# Binding the proline loop of an HxlR-family regulator

A proline stands in a short loop between two strands of the target, an HxlR-family transcriptional regulator. An arginine follows it, and more basic residues line the neighboring helices. The binder is a helical miniprotein of 94 residues.

Target sequence: MQSAAGPGVLADCPTRLAVDIISDKWAVLVLFGLRDEPLRHGQIVDLVGGVSRKVLTQTLRRLQRYGLVERHAHAPRQVEYGLTELGRTLVEPIEVLTDWAREHGAAVAAFQESAGT

Starting binder sequence: SSELYEALKALMRAYKAYVEKNGVDEKLRDAFYWAAGAMLKELAEQGLSEEEKRELVKLFVATGMSEDDFRSMLDYYEMDEEINALMDLFEEAQ

Predicted complex (target, then binder):
């Protein structure tokens, strides 16, 4: 068992990193949005929907710091963002979470309605 | 202002005038982005006052540069510390 070195299981480095990534919806949506090809900043804004240009910039910077996204800067008008090899490894886990939400989302929504009032 | 600051303003004004008379030439536009972007990066490293940033950004808007292309230029030159402030000024000037 390689992960239980700290004060609690969820405090170890790999577990904490996974939580940091999946708890930020913009990071998850950007990673998934980049699964097929590199995109320009404006294309990512359009694809993800609902994210501001400023928040997307912050999100891309954070994903770059994690080594999950890379900038492809060929010329001043030719800057794109794509997944690194490491970033691509997250596509399948995100799809699993997305599939769960698709299958069970109505049930979650029903509980929220009964609990909110 | 530095000689580079005045040179960049002159370049942007000349480019604007060219486009107004002749329309957009893609090769000249690309050359403009290479030159203007490099000059802006150098000026930012030397230090630009808030007023100088505002003036330069107004001129970039006046050249007809899109917000997406301005952002792309800043990304290319890795102007990470300046990009949010410069994009805010770009939005104000539009």
């Amino acid at each position: 068992m390689q992960s239980a070195a700290g004060p609690g299981v969820l405090a170890d480095c790999p577990t904490r990193l996974a939580v940091d990534i999946i708890s930020d919806k913009w990071a998850v949506l950007v990673l998934f949005g980049l699964r097929d090809e590199p995109l320009r900043h404006g294309q990512i804004v359009d694809l993800v929907g609902g994210v501001s240009r400023k928040v997307l910039t912050q999100t891309l910077r954070r994903l770059q710091r994690y080594g999950l996204v890379e900038r492809h800067a060929h010329a001043p008008r030719q800057v794109e963002y794509g997944l690194t090899e490491l970033g691509r490894t997250l596509v399948e886990p995100i799809e699993v979470l997305t599939d769960w939400a698709r299958e069970h989302g109505a049930a979650v929504a029903a509980f929220q309605e009964s609990a909110g009032t | 202002s530095s000689e580079l600051y005045e040179a960049l303003k002159a370049l942007m004004r000349a480019y604007k005038a060219y486009v107004e008379k002749n329309g957009v030439d893609e090769k000249l536009r690309d050359a403009f982005y290479w030159a203007a972007g490099a000059m802006l990066k150098e000026l930012a490293e030397q230090g630009l006052s808030e007023e100088e940033k505002r003036e330069l950004v107004k001129l970039f808007v006046a050249t007809g540069m899109s917000e997406d292309d301005f952002r792309s230029m800043l990304d290319y030159y890795e102007m990470d510390e300046e990009i949010n402030a410069l994009m805010d000024l770009f939005e104000e000037a539009q």

Nothing here is measured: structures and binding effects alike are computational predictions. Each round is compared with the parent sequence, the best design up to that point.

## Helix 4 along the target's loop and strands

Round 1 makes S72W + D75Y. Binder S72 hydrogen-bonds to the backbone of target P76 and touches R77, while binder D75 engages target R61, R71, V79 and Y81. Predicted affinity falls. No reliable pose emerges; crowding is plausible, but neither change can be singled out.

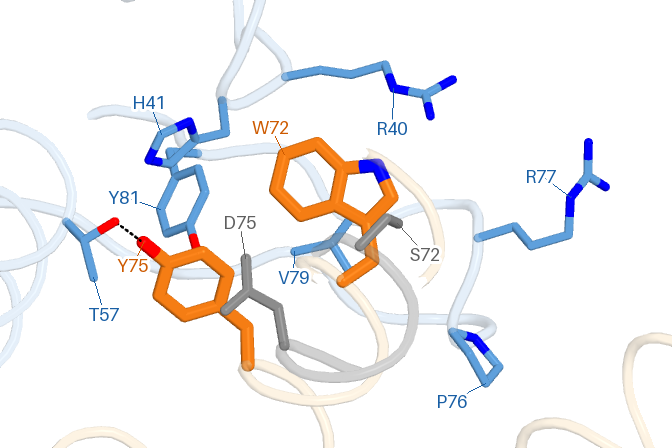
S72W + D75Y near target H41, P76, R77 and Y81, with old side chains gray, new ones orange and target residues blue. Here and below, any dashes link polar atoms that lie close in one sampled model; the text follows the consensus of the predictions, so the two can differ.

Round 2 tries D69W + Y76W. Binder D69 forms salt bridges with target R40 and R77, and binder Y76 rests against target A73, A75, P76 and V79. The pair is predicted to bind worse. With the pose uncertain, lost charge and added bulk are both possible causes.

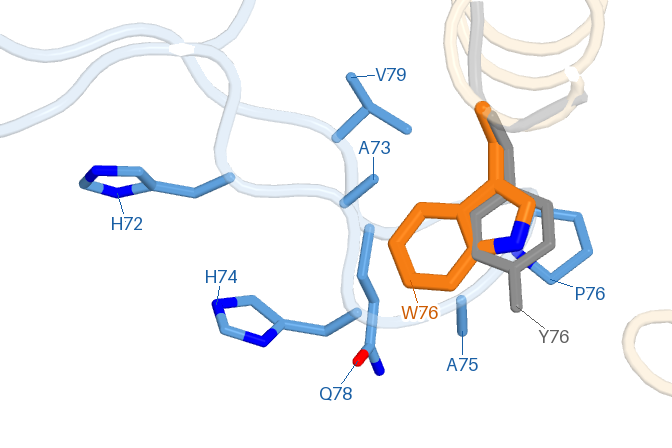
Y76W, laid onto the earlier pose, with target A73, A75, P76 and V79.

In round 3, D75S shortens the binder aspartate that pairs with target R61 and hydrogen-bonds to Y81. The calculation disfavors it. No dependable pose results, but serine may give up these interactions without offering a substitute.

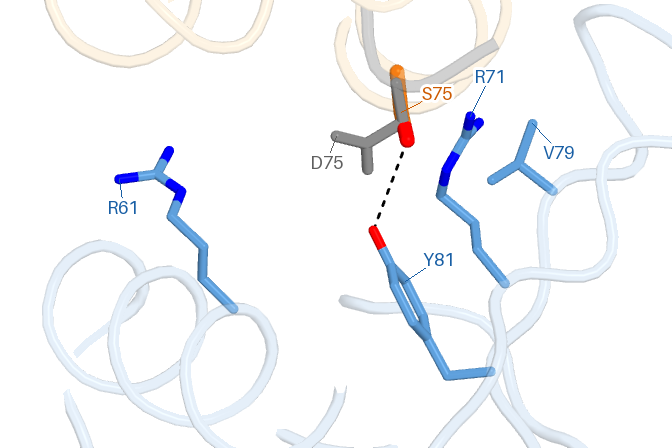
D75S with target R61, R71, V79 and Y81.

Round 4 introduces Y76I, replacing the binder ring that covers target A73, A75, P76 and V79. Predicted binding is reduced. The complex is not convincingly placed; perhaps a short, branched side chain cannot span this nonpolar patch.

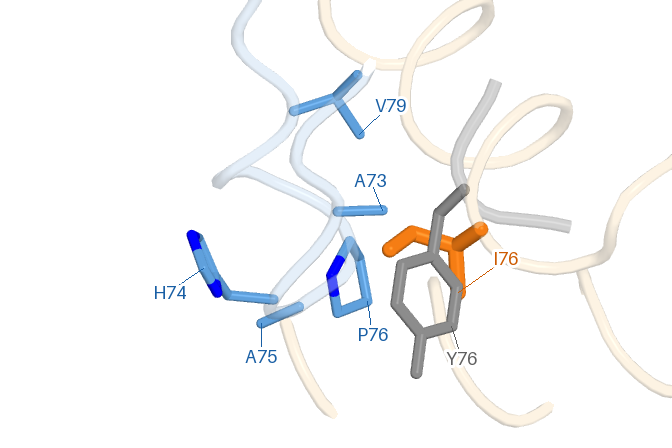
Y76I with target A73, A75, P76 and V79.

Round 5 tests D69Y, removing the binder carboxylate between target R40 and R77. This is predicted to diminish binding. The pose is again unresolved, though the result suggests that a large ring suits this position poorly.

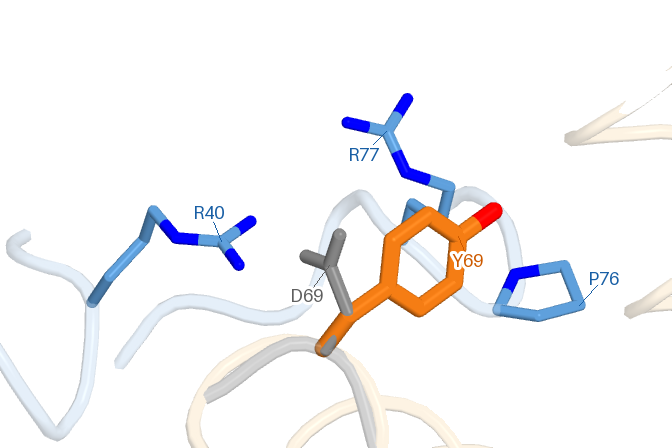
D69Y, laid onto the earlier pose, with target R40, P76 and R77.

Round 6 makes D75I at the binder's link to target R61, R71, V79 and Y81. Predicted binding is essentially unchanged, and the parent sequence stays. Isoleucine leans on target H41 instead, and binder N84 gains a hydrogen bond to the backbone of target K54, although binder D88 loses its salt bridge there. The new contacts may supply compensation that serine could not.

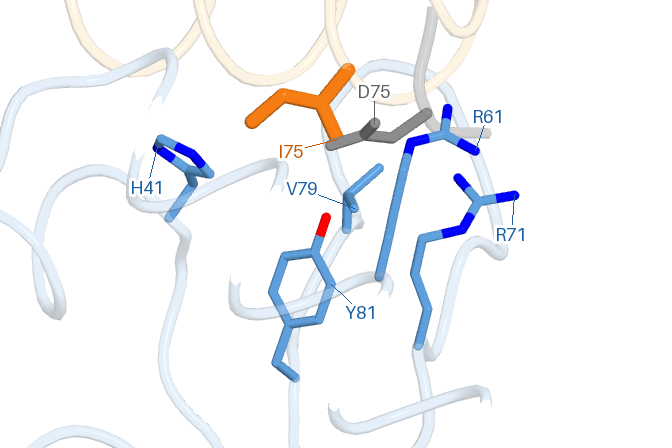
D75I with target H41, R61, R71, V79 and Y81.

## Around target P76 and R77

Round 7 neutralizes the binder's helix 2 with the change D30N, at a residue that forms a salt bridge with target R77. Predicted affinity falls. No trustworthy pose is found, but since asparagine is nearly the same size, the missing charge is the likely cause.

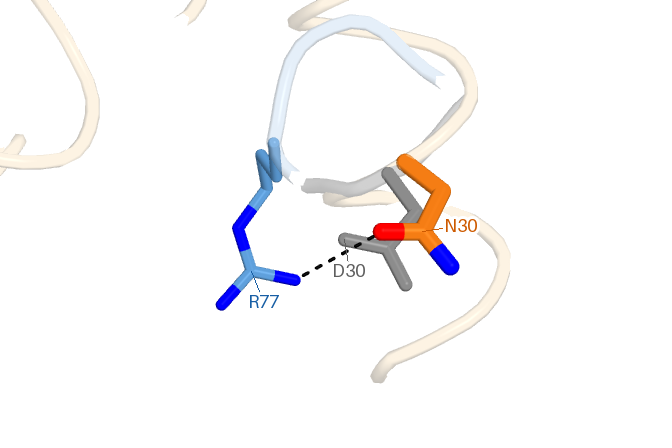
D30N with target R77.

Round 8 combines W34Y + D69N. Binder W34 lies against target A75 and P76, and binder D69 pairs with target R40 and R77. The variant is predicted to bind better and becomes the parent sequence. Tyrosine keeps the tryptophan's contacts, while asparagine hydrogen-bonds to target R40 and still touches R77. The contacts do not explain the gain or assign it to either change, but position 69 evidently can do without a charge.

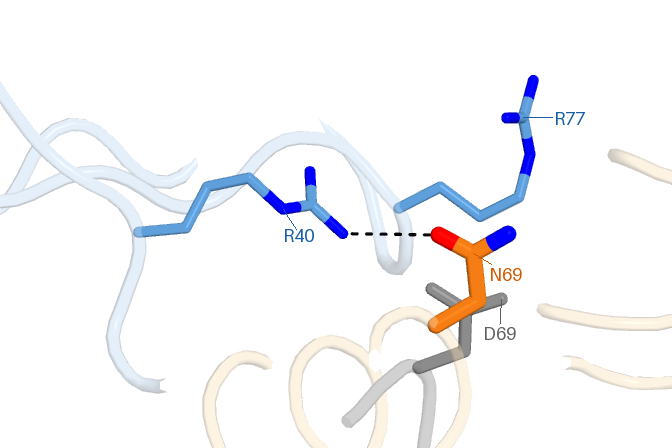
D69N with target R40 and R77.

In round 9, Y33L replaces a binder ring lying over target P76 and R77. The change is disfavored by the calculation. Leucine reaches the same residues, so the contacts leave this unexplained; a flat ring may simply fit better against proline and arginine.

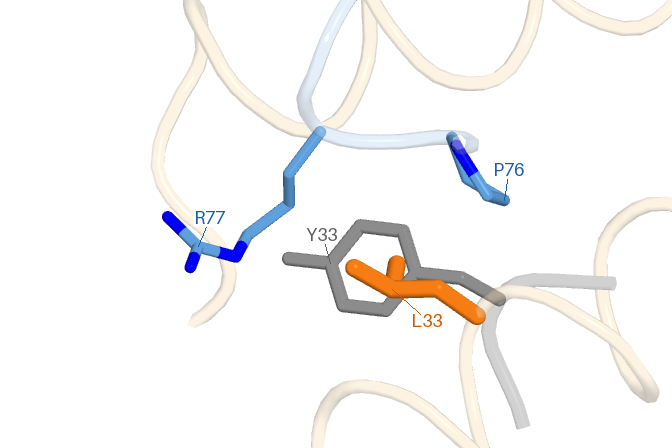
Y33L with target P76 and R77.

Round 10 applies Y76I to the current parent sequence, where the tyrosine covers target A73, A75, P76 and V79 and has a backbone-mediated hydrogen bond with target R71. Predicted affinity falls sharply. The model settles on no credible pose. Together with round 4, this suggests that the patch needs the tyrosine's broad surface.

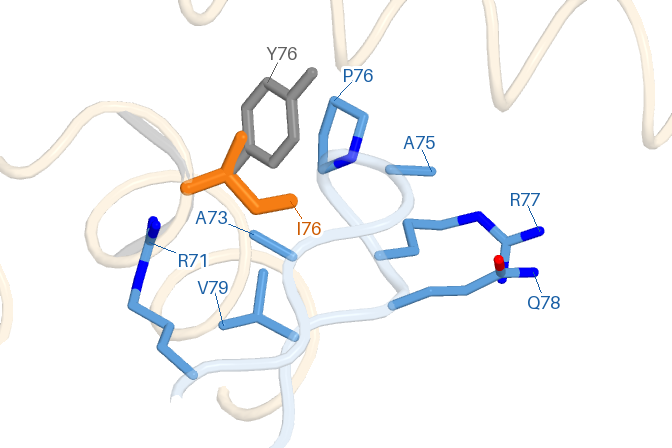
Y76I, laid onto the earlier pose, with target R71, A73, A75, P76 and V79.

Round 11 makes R29A, removing a binder arginine that presses against the like-charged target R77. It is predicted to boost binding and is carried forward. Alanine only grazes target R77, which now forms a salt bridge and a backbone-mediated hydrogen bond with binder E26. Removing the arginine probably relieves repulsion and admits an acidic partner.

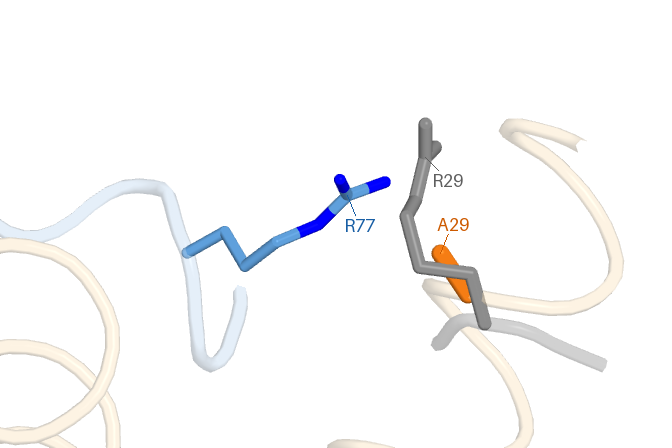
R29A with target R77.

## The flank from target R40 to R61

Round 12 introduces R71N. The binder arginine touches target H41 and, in this parent's model, hydrogen-bonds to T57; in the starting model it also lies near target R53. Predicted affinity rises greatly, and the change is kept. Asparagine hydrogen-bonds to target H41 and R53, binder Y34 gains a hydrogen bond to the backbone of target H74, and binder D75 meets target H41. A compact, neutral amide likely suits this basic surface better than another positive charge.

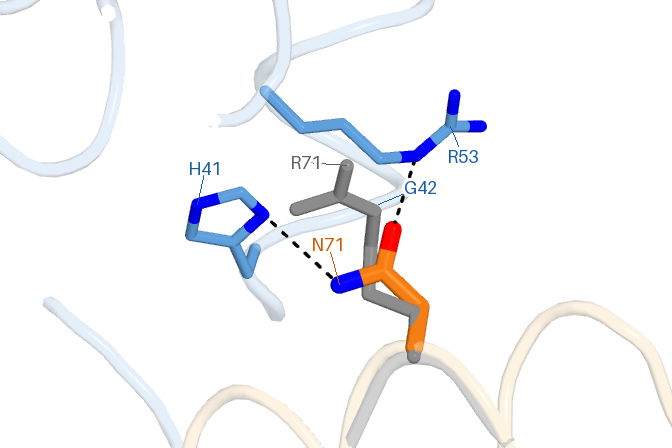
R71N, with the old binder laid onto the new pose, beside target H41, G42 and R53.

Round 13 makes E78Q + E91N at binder glutamates that form salt bridges with target R71 and R53, respectively. Predicted binding stays about level, so the parent sequence stands. Glutamine only brushes target R61 and R71, and asparagine finds no lasting partner. These salt bridges may contribute little, as is common for solvent-exposed pairs.

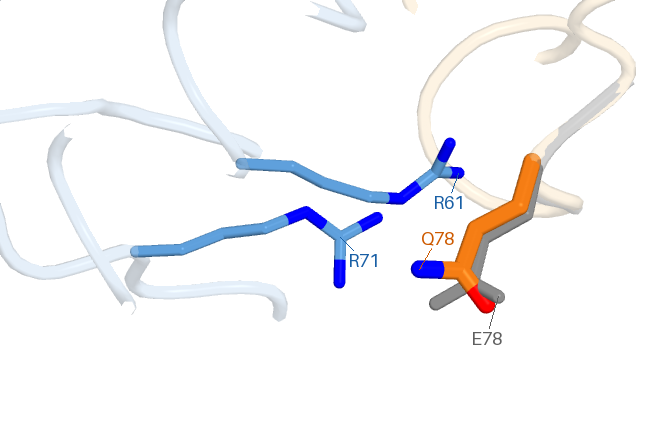
E78Q with target R61 and R71.

In round 14, N84S shortens a binder residue that hydrogen-bonds to the backbone of target R53 and K54 and rests on K54. The calculation shows no real preference, and the change is not adopted. Serine preserves the hydrogen bonds, which seem to matter more than the packing against target K54 that it and binder I83 lose.

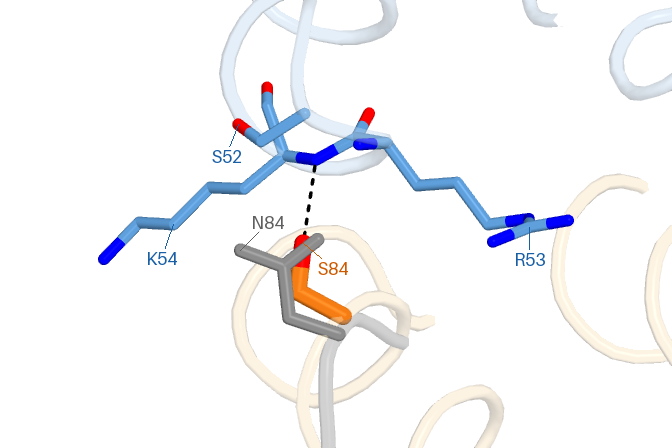
N84S with target S52, R53 and K54.

Round 15 tries E67V + S72R. Binder E67 pairs with target R53, and binder S72 hydrogen-bonds to the backbone of target P76. The variant is predicted to bind far worse. Valine makes no persistent contact. Arginine hydrogen-bonds to the backbone of target R77 but brings its charge close to target R40, which loses its hydrogen bond with binder N69. Repulsion and the lost salt bridge could both contribute.

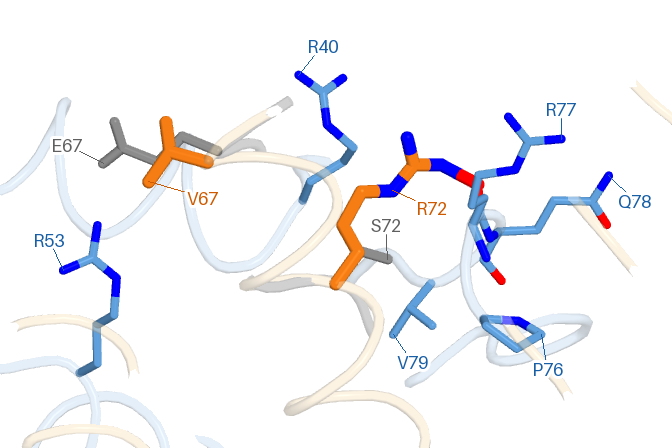
E67V + S72R with target R40, R53, P76 and R77.

Round 16 makes N69D + N71Y. Binder N69 hydrogen-bonds to target R40 and touches R77, while binder N71 hydrogen-bonds to target H41 and R53. Predicted binding is reduced. Aspartate restores a salt bridge with target R40, and tyrosine hydrogen-bonds to target H41 and T57 but not R53. Binder Y34 also loses its bond to target H74. The larger ring may shift the fit, though the changes are not separated.

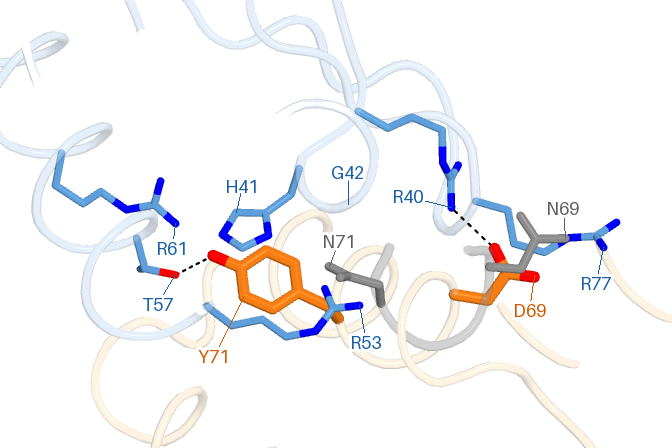
N69D + N71Y with target R40, H41, R53, T57 and R77.

## The interface as a whole

The best design comes from round 12 and carries R29A + W34Y + D69N + R71N. It is predicted to bind far better than the starting binder, with a confidently modelled interface.

Final binder sequence: SSELYEALKALMRAYKAYVEKNGVDEKLADAFYYAAGAMLKELAEQGLSEEEKRELVKLFVATGMSEDNFNSMLDYYEMDEEINALMDLFEEAQ

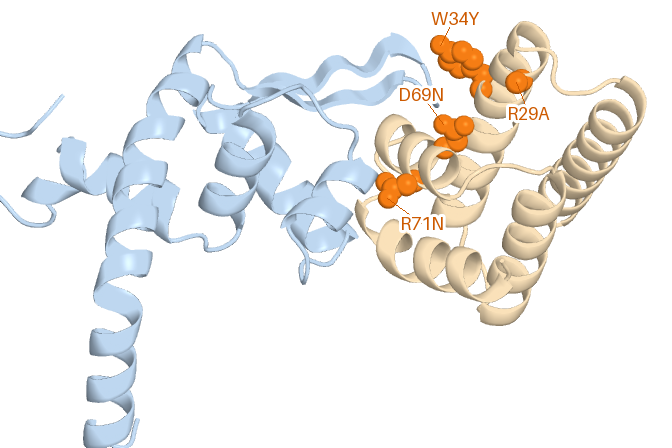
The final complex, with the target pale blue, the binder pale orange and side chains that differ from the start as orange spheres.

The predictions favor aromatic cover for target P76 and its neighbors, supplied by binder Y33, Y34 and Y76; aliphatic replacements at 33 and 76 are disfavored. Target R77 is best served by an acid at binder position 30 and a small, neutral residue at 29 that leaves room for binder E26.

On helix 4, the calculations favor asparagine at 71, facing target H41 and R53, and accept it at 69. Position 75 takes aspartate or isoleucine, but serine is disfavored. Keeping binder S72 and E67 is prudent, although neither is tested alone. Position 84 can reach the target backbone with asparagine or serine, and the charges at 78 and 91 appear dispensable.

Above all, the predictions argue against positive charges beside the target's arginines and against bulky rings at binder position 69. Every variant adding a large ring elsewhere on helix 4 also lowers predicted affinity, though always alongside another change.